Biochemist: The target is a branched-chain amino acid ABC transporter substrate-binding protein from Clostridium, or possibly one domain of it, and the binder is a nanobody.

Target sequence: MAVSDKDKIDSIGTDSGFGNIILTIDDDLSWRNEYDHLNILQDKINSYLEFIDNGELYKNYPDAEGKRIEILINFKNGITPKCQAYLNRVRNKLIILGINVVYNIED

Starting nanobody: QLQLVESGGGLVQPGGSLRLSCEASGFTSSWQVWGWYRQAPGKQRELVAFIFGSGMAGYADSVKGRFTISRDNAKNTVYLQMNSLRPEDTAIYYCAKLVALGNGRRNGITMYWGKGTPVTVSS

In silico complex, binder last:
Amino acid sequence: MAVSDKDKIDSIGTDSGFGNIILTIDDDLSWRNEYDHLNILQDKINSYLEFIDNGELYKNYPDAEGKRIEILINFKNGITPKCQAYLNRVRNKLIILGINVVYNIED
Amino acid sequence: QLQLVESGGGLVQPGGSLRLSCEASGFTSSWQVWGWYRQAPGKQRELVAFIFGSGMAGYADSVKGRFTISRDNAKNTVYLQMNSLRPEDTAIYYCAKLVALGNGRRNGITMYWGKGTPVTVSS
């Protein structure tokens, strides 16, 4: 159910280089209501952090122990300047905990 | 009132040990993400160690094998055991706690900081 389903991890995988655990958010929302979209994304990211913090990541994916963590947001409908600024602030706070935040824009 | 209070800093000779403590009060977040950071004169604040609620911890390369982060959730306290101290470990050490802010629509992530406890490693 993608970004709107805050209680679910959309996908978990590994980097082919054996370095990172990738937790992917599928963001299929339009930017018509940017305020609501940002709140939904923030809630989703917070749920991913809880998944890491409470140990559910390692229970569900034991090979994650000792690996760096990346949260990847795949945007179907582009990104706005406010969202970009928000993600930069989140990335800056989380990178020092071994958690990177990056995004990709789909065609 | 949200507070983080560090203690346990002081003057120690090279090769010595110190144990820092940080007690949290007033926090309502269920997240158990803690960190220790340090700032030497003229330098930027840098990560020393972090710990998640899972118990998973990480360390800066410069302190791996010498420092250990741990916590006691019942006391709302995080610790930093610092062994084999070196002069380059001299800094003000800050406890930090990552929290999610807000009630719904303005959920942000922020880092709360303690006031710091000075550590000096000198002969």
């Amino acid at each position: 159910m993608a970004v709107s389903d805050k209680d679910k991890i959309d996908s978990i995988g590994t980097d082919s280089g054996f370095g990172n655990i990738i937790l992917t958010i599928d963001d299929d929302l339009s930017w018509r209501n940017e305020y609501d979209h940002l709140n939904i994304l923030q809630d989703k990211i917070n749920s991913y952090l809880e998944f890491i913090d409470n140990g559910e990541l390692y229970k569900n994916y034991p090979d994650a122990e000792g690996k760096r963590i990346e949260i990847l947001i795949n945007f179907k409908n582009g990104i706005t300047p406010k969202c970009q600024a928000y993600l930069n602030r989140v990335r800056n706070k989380l990178i020092i905990l071994g958690i990177n935040v990056v995004y990709n824009i789909e065609d | 009132q949200l507070q983080l209070v560090e203690s346990g800093g002081g003057l120690v000779q090279p090769g010595g040990s110190l144990r820092l403590s940080c007690e949290a009060s007033g926090f309502t977040s269920s997240w158990q993400v803690w960190g220790w950071y340090r700032q030497a004169p003229g330098k930027q604040r840098e990560l020393v160690a972090f710990i998640f609620g899972s118990g998973m911890a990480g360390y800066a390369d410069s302190v791996k094998g010498r420092f250990t982060i741990s916590r006691d959730n019942a006391k709302n306290t995080v610790y930093l055991q610092m062994n084999s101290l070196r002069p380059e470990d001299t800094a003000i050490y800050y406890c930090a706690k990552l929290v999610a802010l807000g009630n719904g629509r303005r959920n942000g992530i922020t880092m709360y900081w303690g006031k710091g406890t000075p550590v000096t490693v000198s002969s």

How does this design sit on the target?

Structural biologist: The structures and outcomes here are all computer predictions, with nothing measured in a lab. Numbering runs sequentially along each chain, without an antibody scheme.

The nanobody covers a mostly helical surface. In CDR1, Trp31 lies against target Asn46 and Leu49, and Val33 against Asp53 and Leu97. Framework Tyr37 and CDR2's Phe50 and Phe52 cover a hydrophobic target patch of Ile52, Ile96, Leu97 and Ile99. Binder Gln32, Gly53 and Ser54 make backbone hydrogen bonds with target Asp53, while Met56 rests on target Tyr58. In CDR3, Arg105 meets target Tyr35 and Asn39, and Ile109 meets Leu49 and Lys93.

Biochemist: What does Trp31Val do in CDR1?

Structural biologist: It is predicted to bind better. Valine keeps the contact with target Leu49 but gives up Asn46, which gains a backbone hydrogen bond from binder Leu101. Removing the bulky indole may let CDR3 settle against that helix. This variant becomes the template, the best design so far, on which further mutations are made.

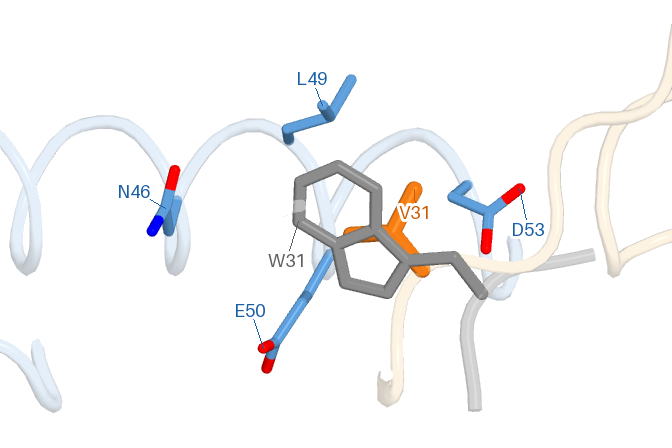
Trp31Val beside target Asn46, Leu49, Glu50 and Asp53, with the old side chain gray, the new one orange and target residues blue. Dashes in these pictures mark polar contacts in a single prediction; a bond that most other predictions lack is treated as absent in the text.

Biochemist: And Met56Arg, in CDR2?

Structural biologist: Predicted affinity rises. Methionine simply lies against target Tyr58. Arginine preserves that packing, hydrogen-bonds to the tyrosine and forms a salt bridge with target Glu65. A long chain with a charged tip seems well suited to an aromatic ring near a carboxylate. Arg56 joins the template.

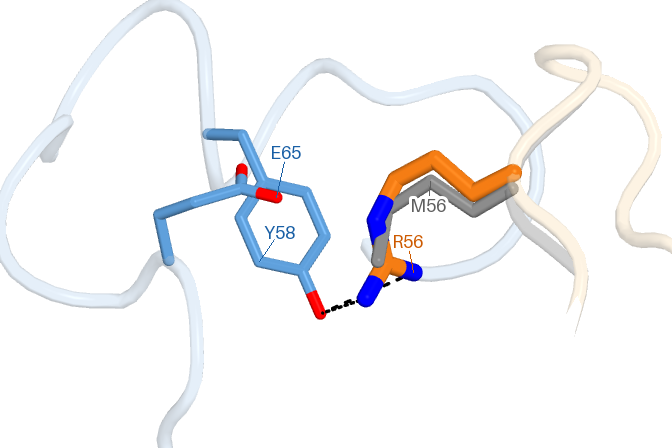
Met56Arg with target Tyr58 and Glu65.

Biochemist: How does Phe50Ile fare, also in CDR2?

Structural biologist: It gives a large predicted loss. Isoleucine still reaches target Leu97, but binder Phe52 loses target Ile99, Ala100 loses target Asn46, and Tyr37 replaces binder Leu47 against target Ile96. The ring probably holds the surrounding interface in a way that hydrophobicity alone cannot. Phe50 stays.

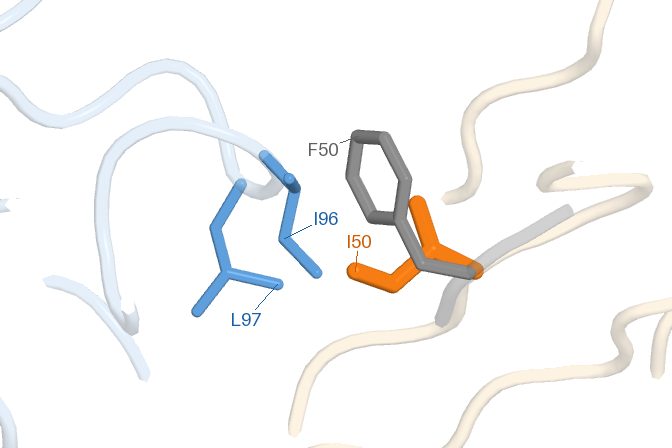
Phe50Ile with target Ile96 and Leu97.

Biochemist: What about Ser54Gly in the same loop?

Structural biologist: Predicted binding is essentially unchanged. Serine's contact with target Asn54 disappears, while the backbone-to-backbone hydrogen bond with Asp53 survives. That suggests the main chain does the useful work here. The template keeps serine.

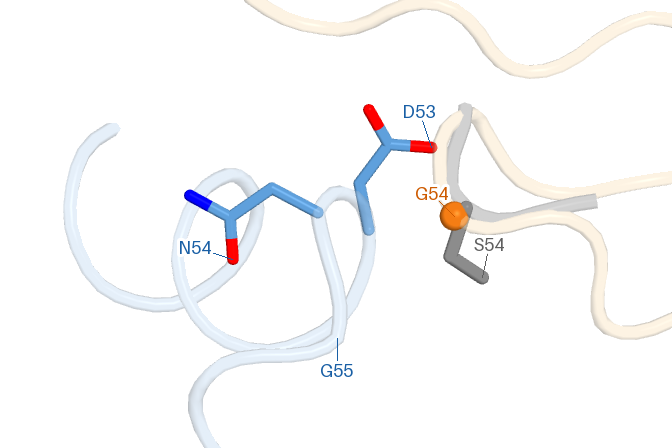
Ser54Gly with target Asp53, Asn54 and Gly55.

Biochemist: Suppose Val33Ile in CDR1 comes together with Phe50Val.

Structural biologist: That pair is predicted to bind worse. Ile33 keeps target Leu97 and adds Asp53, but Val50 only grazes Leu97. As with isoleucine at 50, binder Phe52, Leu47 and Ala100 lose contacts. The missing ring is a plausible cause, although this variant does not separate the mutations. Neither is kept.

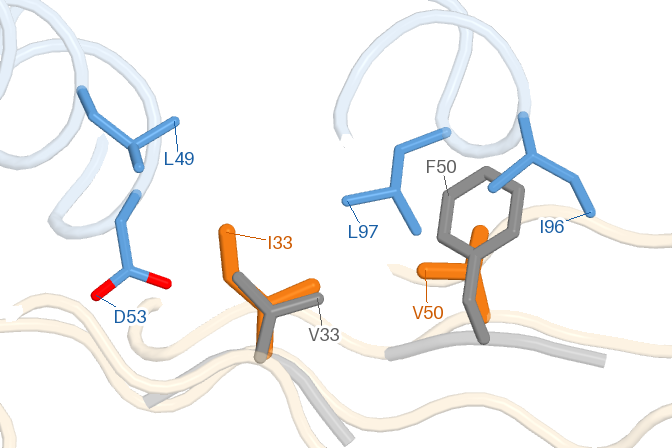
Val33Ile and Phe50Val with target Leu49, Asp53, Ile96 and Leu97.

Biochemist: What happens with Ser30Asp in CDR1?

Structural biologist: The predicted effect is neutral. Serine rests against target Glu50, whereas aspartate hardly reaches it, and binder Ala100 loses target Asn46. Neighbouring carboxylates could repel, but no clear penalty appears, perhaps because the position is peripheral. Ser30 remains.

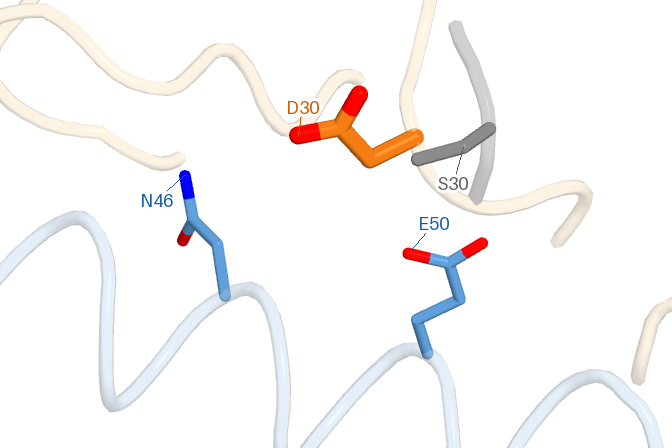
Ser30Asp with target Asn46 and Glu50.

Biochemist: And Phe50Pro combined with Ile109Phe in CDR3?

Structural biologist: Predicted affinity falls sharply. Pro50 leaves target Leu97 and finds no lasting partner. Ile109 lies against target Leu49, Val90 and Lys93; phenylalanine keeps the first two and the backbone bond to Lys93, and adds Gln42, Ile45 and Asn46. Other contacts appear too, though binder Leu101 loses its hydrogen bond to target Asn46.

So added contacts do not guarantee a predicted gain. Proline removes both the ring and a backbone NH, which could disturb the strand, but the effect of Phe109 alone is unknown. The template takes neither.

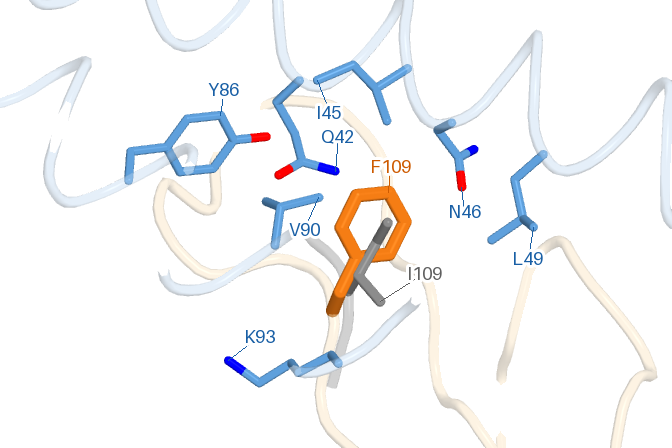
Ile109Phe among target Gln42, Ile45, Asn46, Leu49, Val90 and Lys93.

Biochemist: What does Arg105Lys do in CDR3?

Structural biologist: It leaves predicted binding about the same. In the current template, arginine only brushes target Gln42, and lysine has no consistent contact, so there seems to be little to lose. Arginine stays.

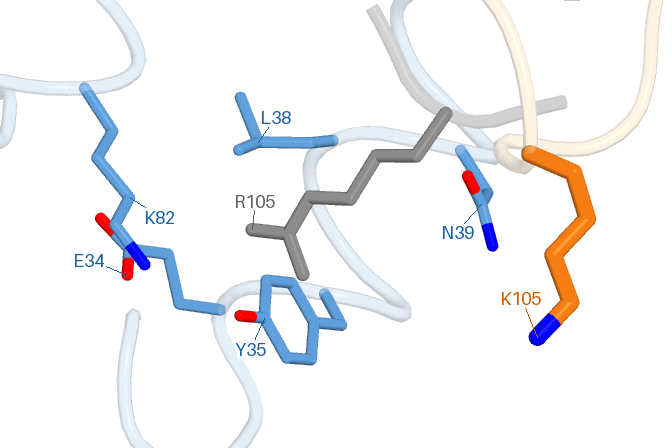
Arg105Lys with target Glu34, Tyr35, Leu38, Asn39 and Lys82.

Biochemist: How about Asn103Gly with Asn107Ile, both in that loop?

Structural biologist: Together they give a predicted gain. Both asparagines merely skim target Gln42. Gly103 just reaches target Asp43, while Ile107 nestles among Leu38, Asn39, Gln42 and Tyr86. Binder Leu101 gains a backbone hydrogen bond to target Gln42, although Ile109 loses its bond to target Lys93, and binder Val31 and Ala100 shed some packing.

A branched hydrocarbon plausibly suits the target's leucine and tyrosine, and glycine may help the loop bend, but the credit belongs to the pair. Both enter the template.

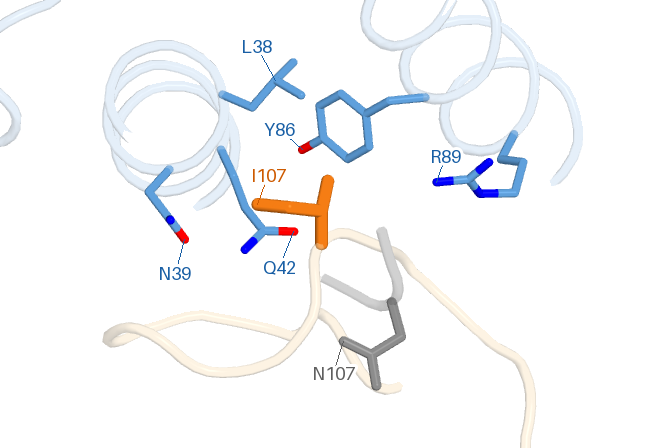
Asn107Ile with target Leu38, Asn39, Gln42 and Tyr86, the old binder laid onto the new pose.

Biochemist: Back in CDR2, what comes of Phe52Trp?

Structural biologist: Predicted binding is reduced. Phenylalanine now lies against target Asp53 and Ile99. Tryptophan keeps both and adds target Ile52 and Leu97, and binder Val31 picks up Asp53. The contacts do not explain the loss, though the larger ring might fit with some strain. Phe52 is retained.

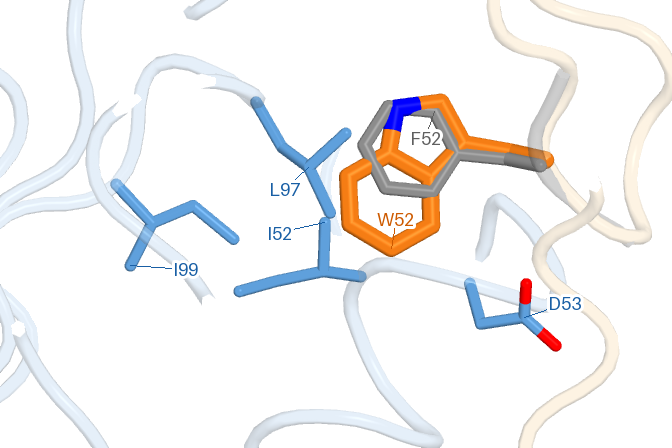
Phe52Trp with target Ile52, Asp53, Leu97 and Ile99.

Biochemist: And Arg106Ser in CDR3?

Structural biologist: Predicted affinity holds steady. Either residue makes a backbone hydrogen bond to target Gln42, so the long, charged side chain appears dispensable. The template is left as it is.

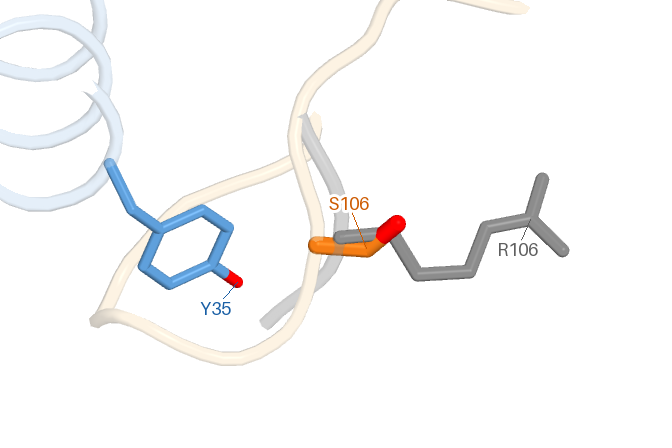
Arg106Ser with target Tyr35.

Biochemist: What if Ser30Gln in CDR1 is paired with Arg56Phe in CDR2?

Structural biologist: The predicted effect is strongly negative. Gln30, like serine, makes only glancing contacts. Phe56 lies against target Glu65 but cannot form the salt bridge, and both the hydrogen bond and the packing with Tyr58 vanish. Elsewhere, binder Val33 loses target Leu97, while binder Phe52 and Gly103 gain contacts. Losing arginine's polar interactions is the likelier cause, though it is not isolated. Neither mutation is carried forward.

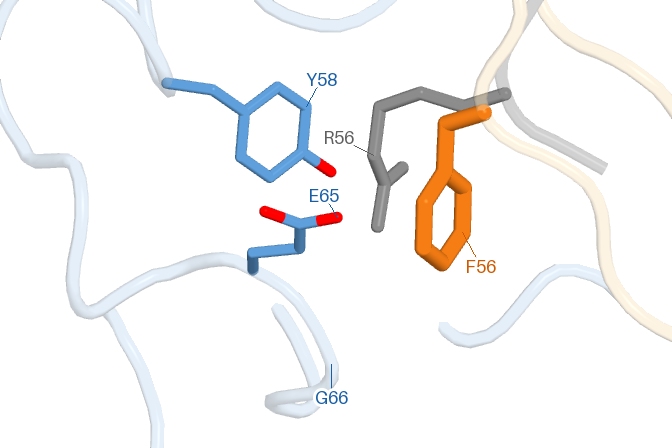
Arg56Phe with target Tyr58, Glu65 and Gly66.

Biochemist: What about Gly53Lys in CDR2 with Gly108Ser in CDR3?

Structural biologist: This variant is predicted to bind worse. Lys53 keeps the backbone bonds to target Asp53 and adds packing there. However, the backbone bonds from binder positions 101, 106 and 108 to target Gln42 all disappear, and Ile107 slips off target Leu38, while binder Val31 and Ala100 gain packing. A side chain at 108 may disrupt the loop's close approach, though lysine could contribute. Both glycines stay.

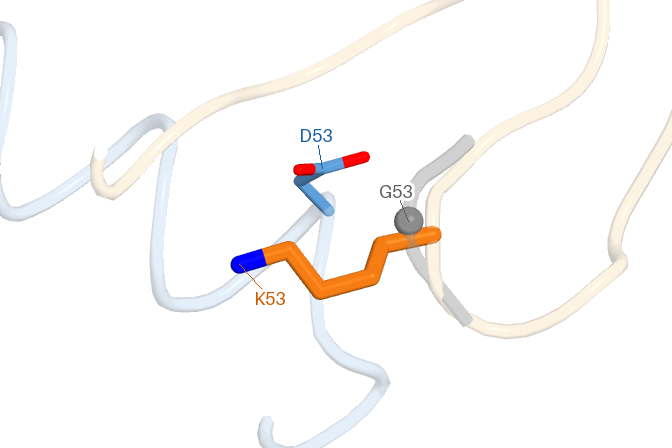
Gly53Lys with target Asp53.

Biochemist: How does Gly102His fare in CDR3?

Structural biologist: It brings a predicted loss. Both residues sit at the fringe of target Gln42, Asp43 and Asn46, so the contacts offer no explanation. The loop may need glycine's conformational freedom, and the template keeps it.

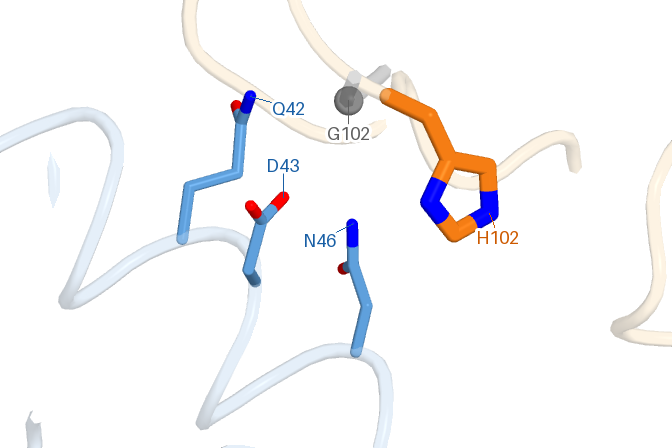
Gly102His with target Gln42, Asp43 and Asn46.

Biochemist: And Ser30His in CDR1 with Gly108Trp in CDR3?

Structural biologist: Predicted binding is greatly reduced. His30 turns a faint contact with target Glu50 into packing and a hydrogen bond, Trp108 reaches target Tyr86, and binder Val31 and Ile109 add contacts. Yet the backbone bonds from 101, 106 and 108 to target Gln42 are lost again. Seeing this with both a small and a large side chain suggests that 108 needs glycine, although each comes with another mutation. The pair is dropped.

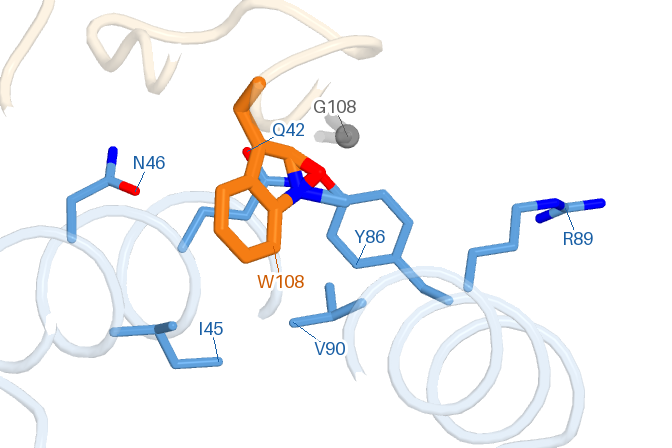
Gly108Trp with target Gln42, Ile45, Asn46, Tyr86, Arg89 and Val90.

Biochemist: What does Ser30Pro do by itself?

Structural biologist: There is no appreciable predicted change. Proline trades light contacts with target Glu50 and Asp53 for packing against Asn46, and binder Val31 gains Asp53. Taken with the aspartate variant, this suggests a tolerant position. Serine remains in the template.

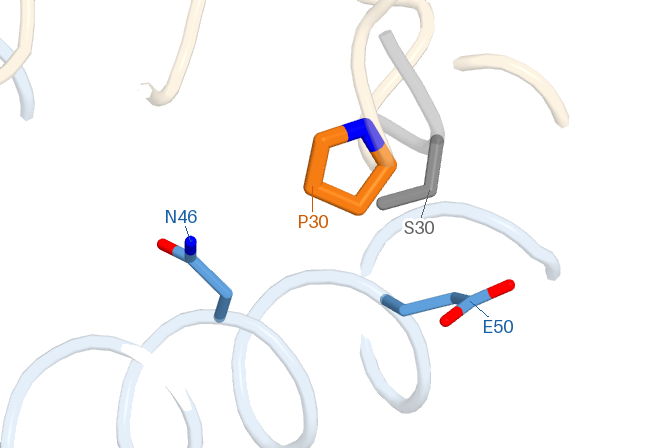
Ser30Pro with target Asn46 and Glu50.

Biochemist: And Ser54Arg with Arg56Ser in CDR2?

Structural biologist: Predicted affinity falls. Arg54 keeps the backbone bond to target Asp53, exchanges Asn54 for Gly55 and Tyr58, and takes over the salt bridge with Glu65. But Ser56 has no stable partner, the hydrogen bond to target Tyr58 is gone, and binder Gly53 loses its bond to the backbone of Asp53. Arginine apparently serves this site better from position 56, where it stays.

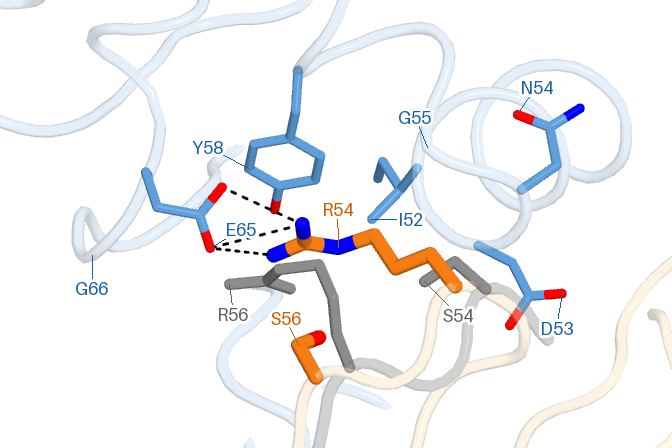
Ser54Arg and Arg56Ser with target Asp53, Asn54, Gly55, Tyr58 and Glu65.

Biochemist: Which design comes out best overall?

Structural biologist: The one carrying Trp31Val, Met56Arg, Asn103Gly and Asn107Ile. It is predicted to bind far better than the start, and its interface is modelled with confidence.

Its sequence: QLQLVESGGGLVQPGGSLRLSCEASGFTSSVQVWGWYRQAPGKQRELVAFIFGSGRAGYADSVKGRFTISRDNAKNTVYLQMNSLRPEDTAIYYCAKLVALGGGRRIGITMYWGKGTPVTVSS

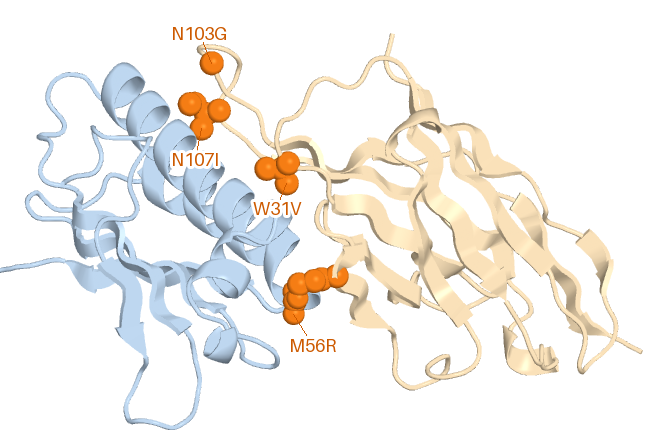
The whole final complex, with the target pale blue, the binder pale orange and side chains that differ from the start as orange spheres.

Biochemist: So what does this target want from a binder?

Structural biologist: The predictions favor hydrophobic cover over target Ile96, Leu97 and Ile99, supplied by binder Val33, Leu47, Phe50 and Phe52. They prefer compact valine to tryptophan at 31, against target Leu49, and arginine at 56, where it engages both Tyr58 and Glu65 of the target. In CDR3 they favor Ile107, accompanied by Gly103, against target Leu38 and Tyr86, with Ile109 resting on target Val90 and Lys93.

They also favor preserving the backbone hydrogen bonds from binder 32, 53 and 54 to target Asp53, and from 101, 106 and 108 to target Gln42. Binder positions 30, 54, 105 and 106 tolerate the single mutations tried.

The predictions argue against removing the ring at 50, enlarging it at 52 or putting histidine at 102. On the less direct evidence of paired mutations, they also discourage replacing Arg56 or Gly108, even when the variant gains contacts elsewhere.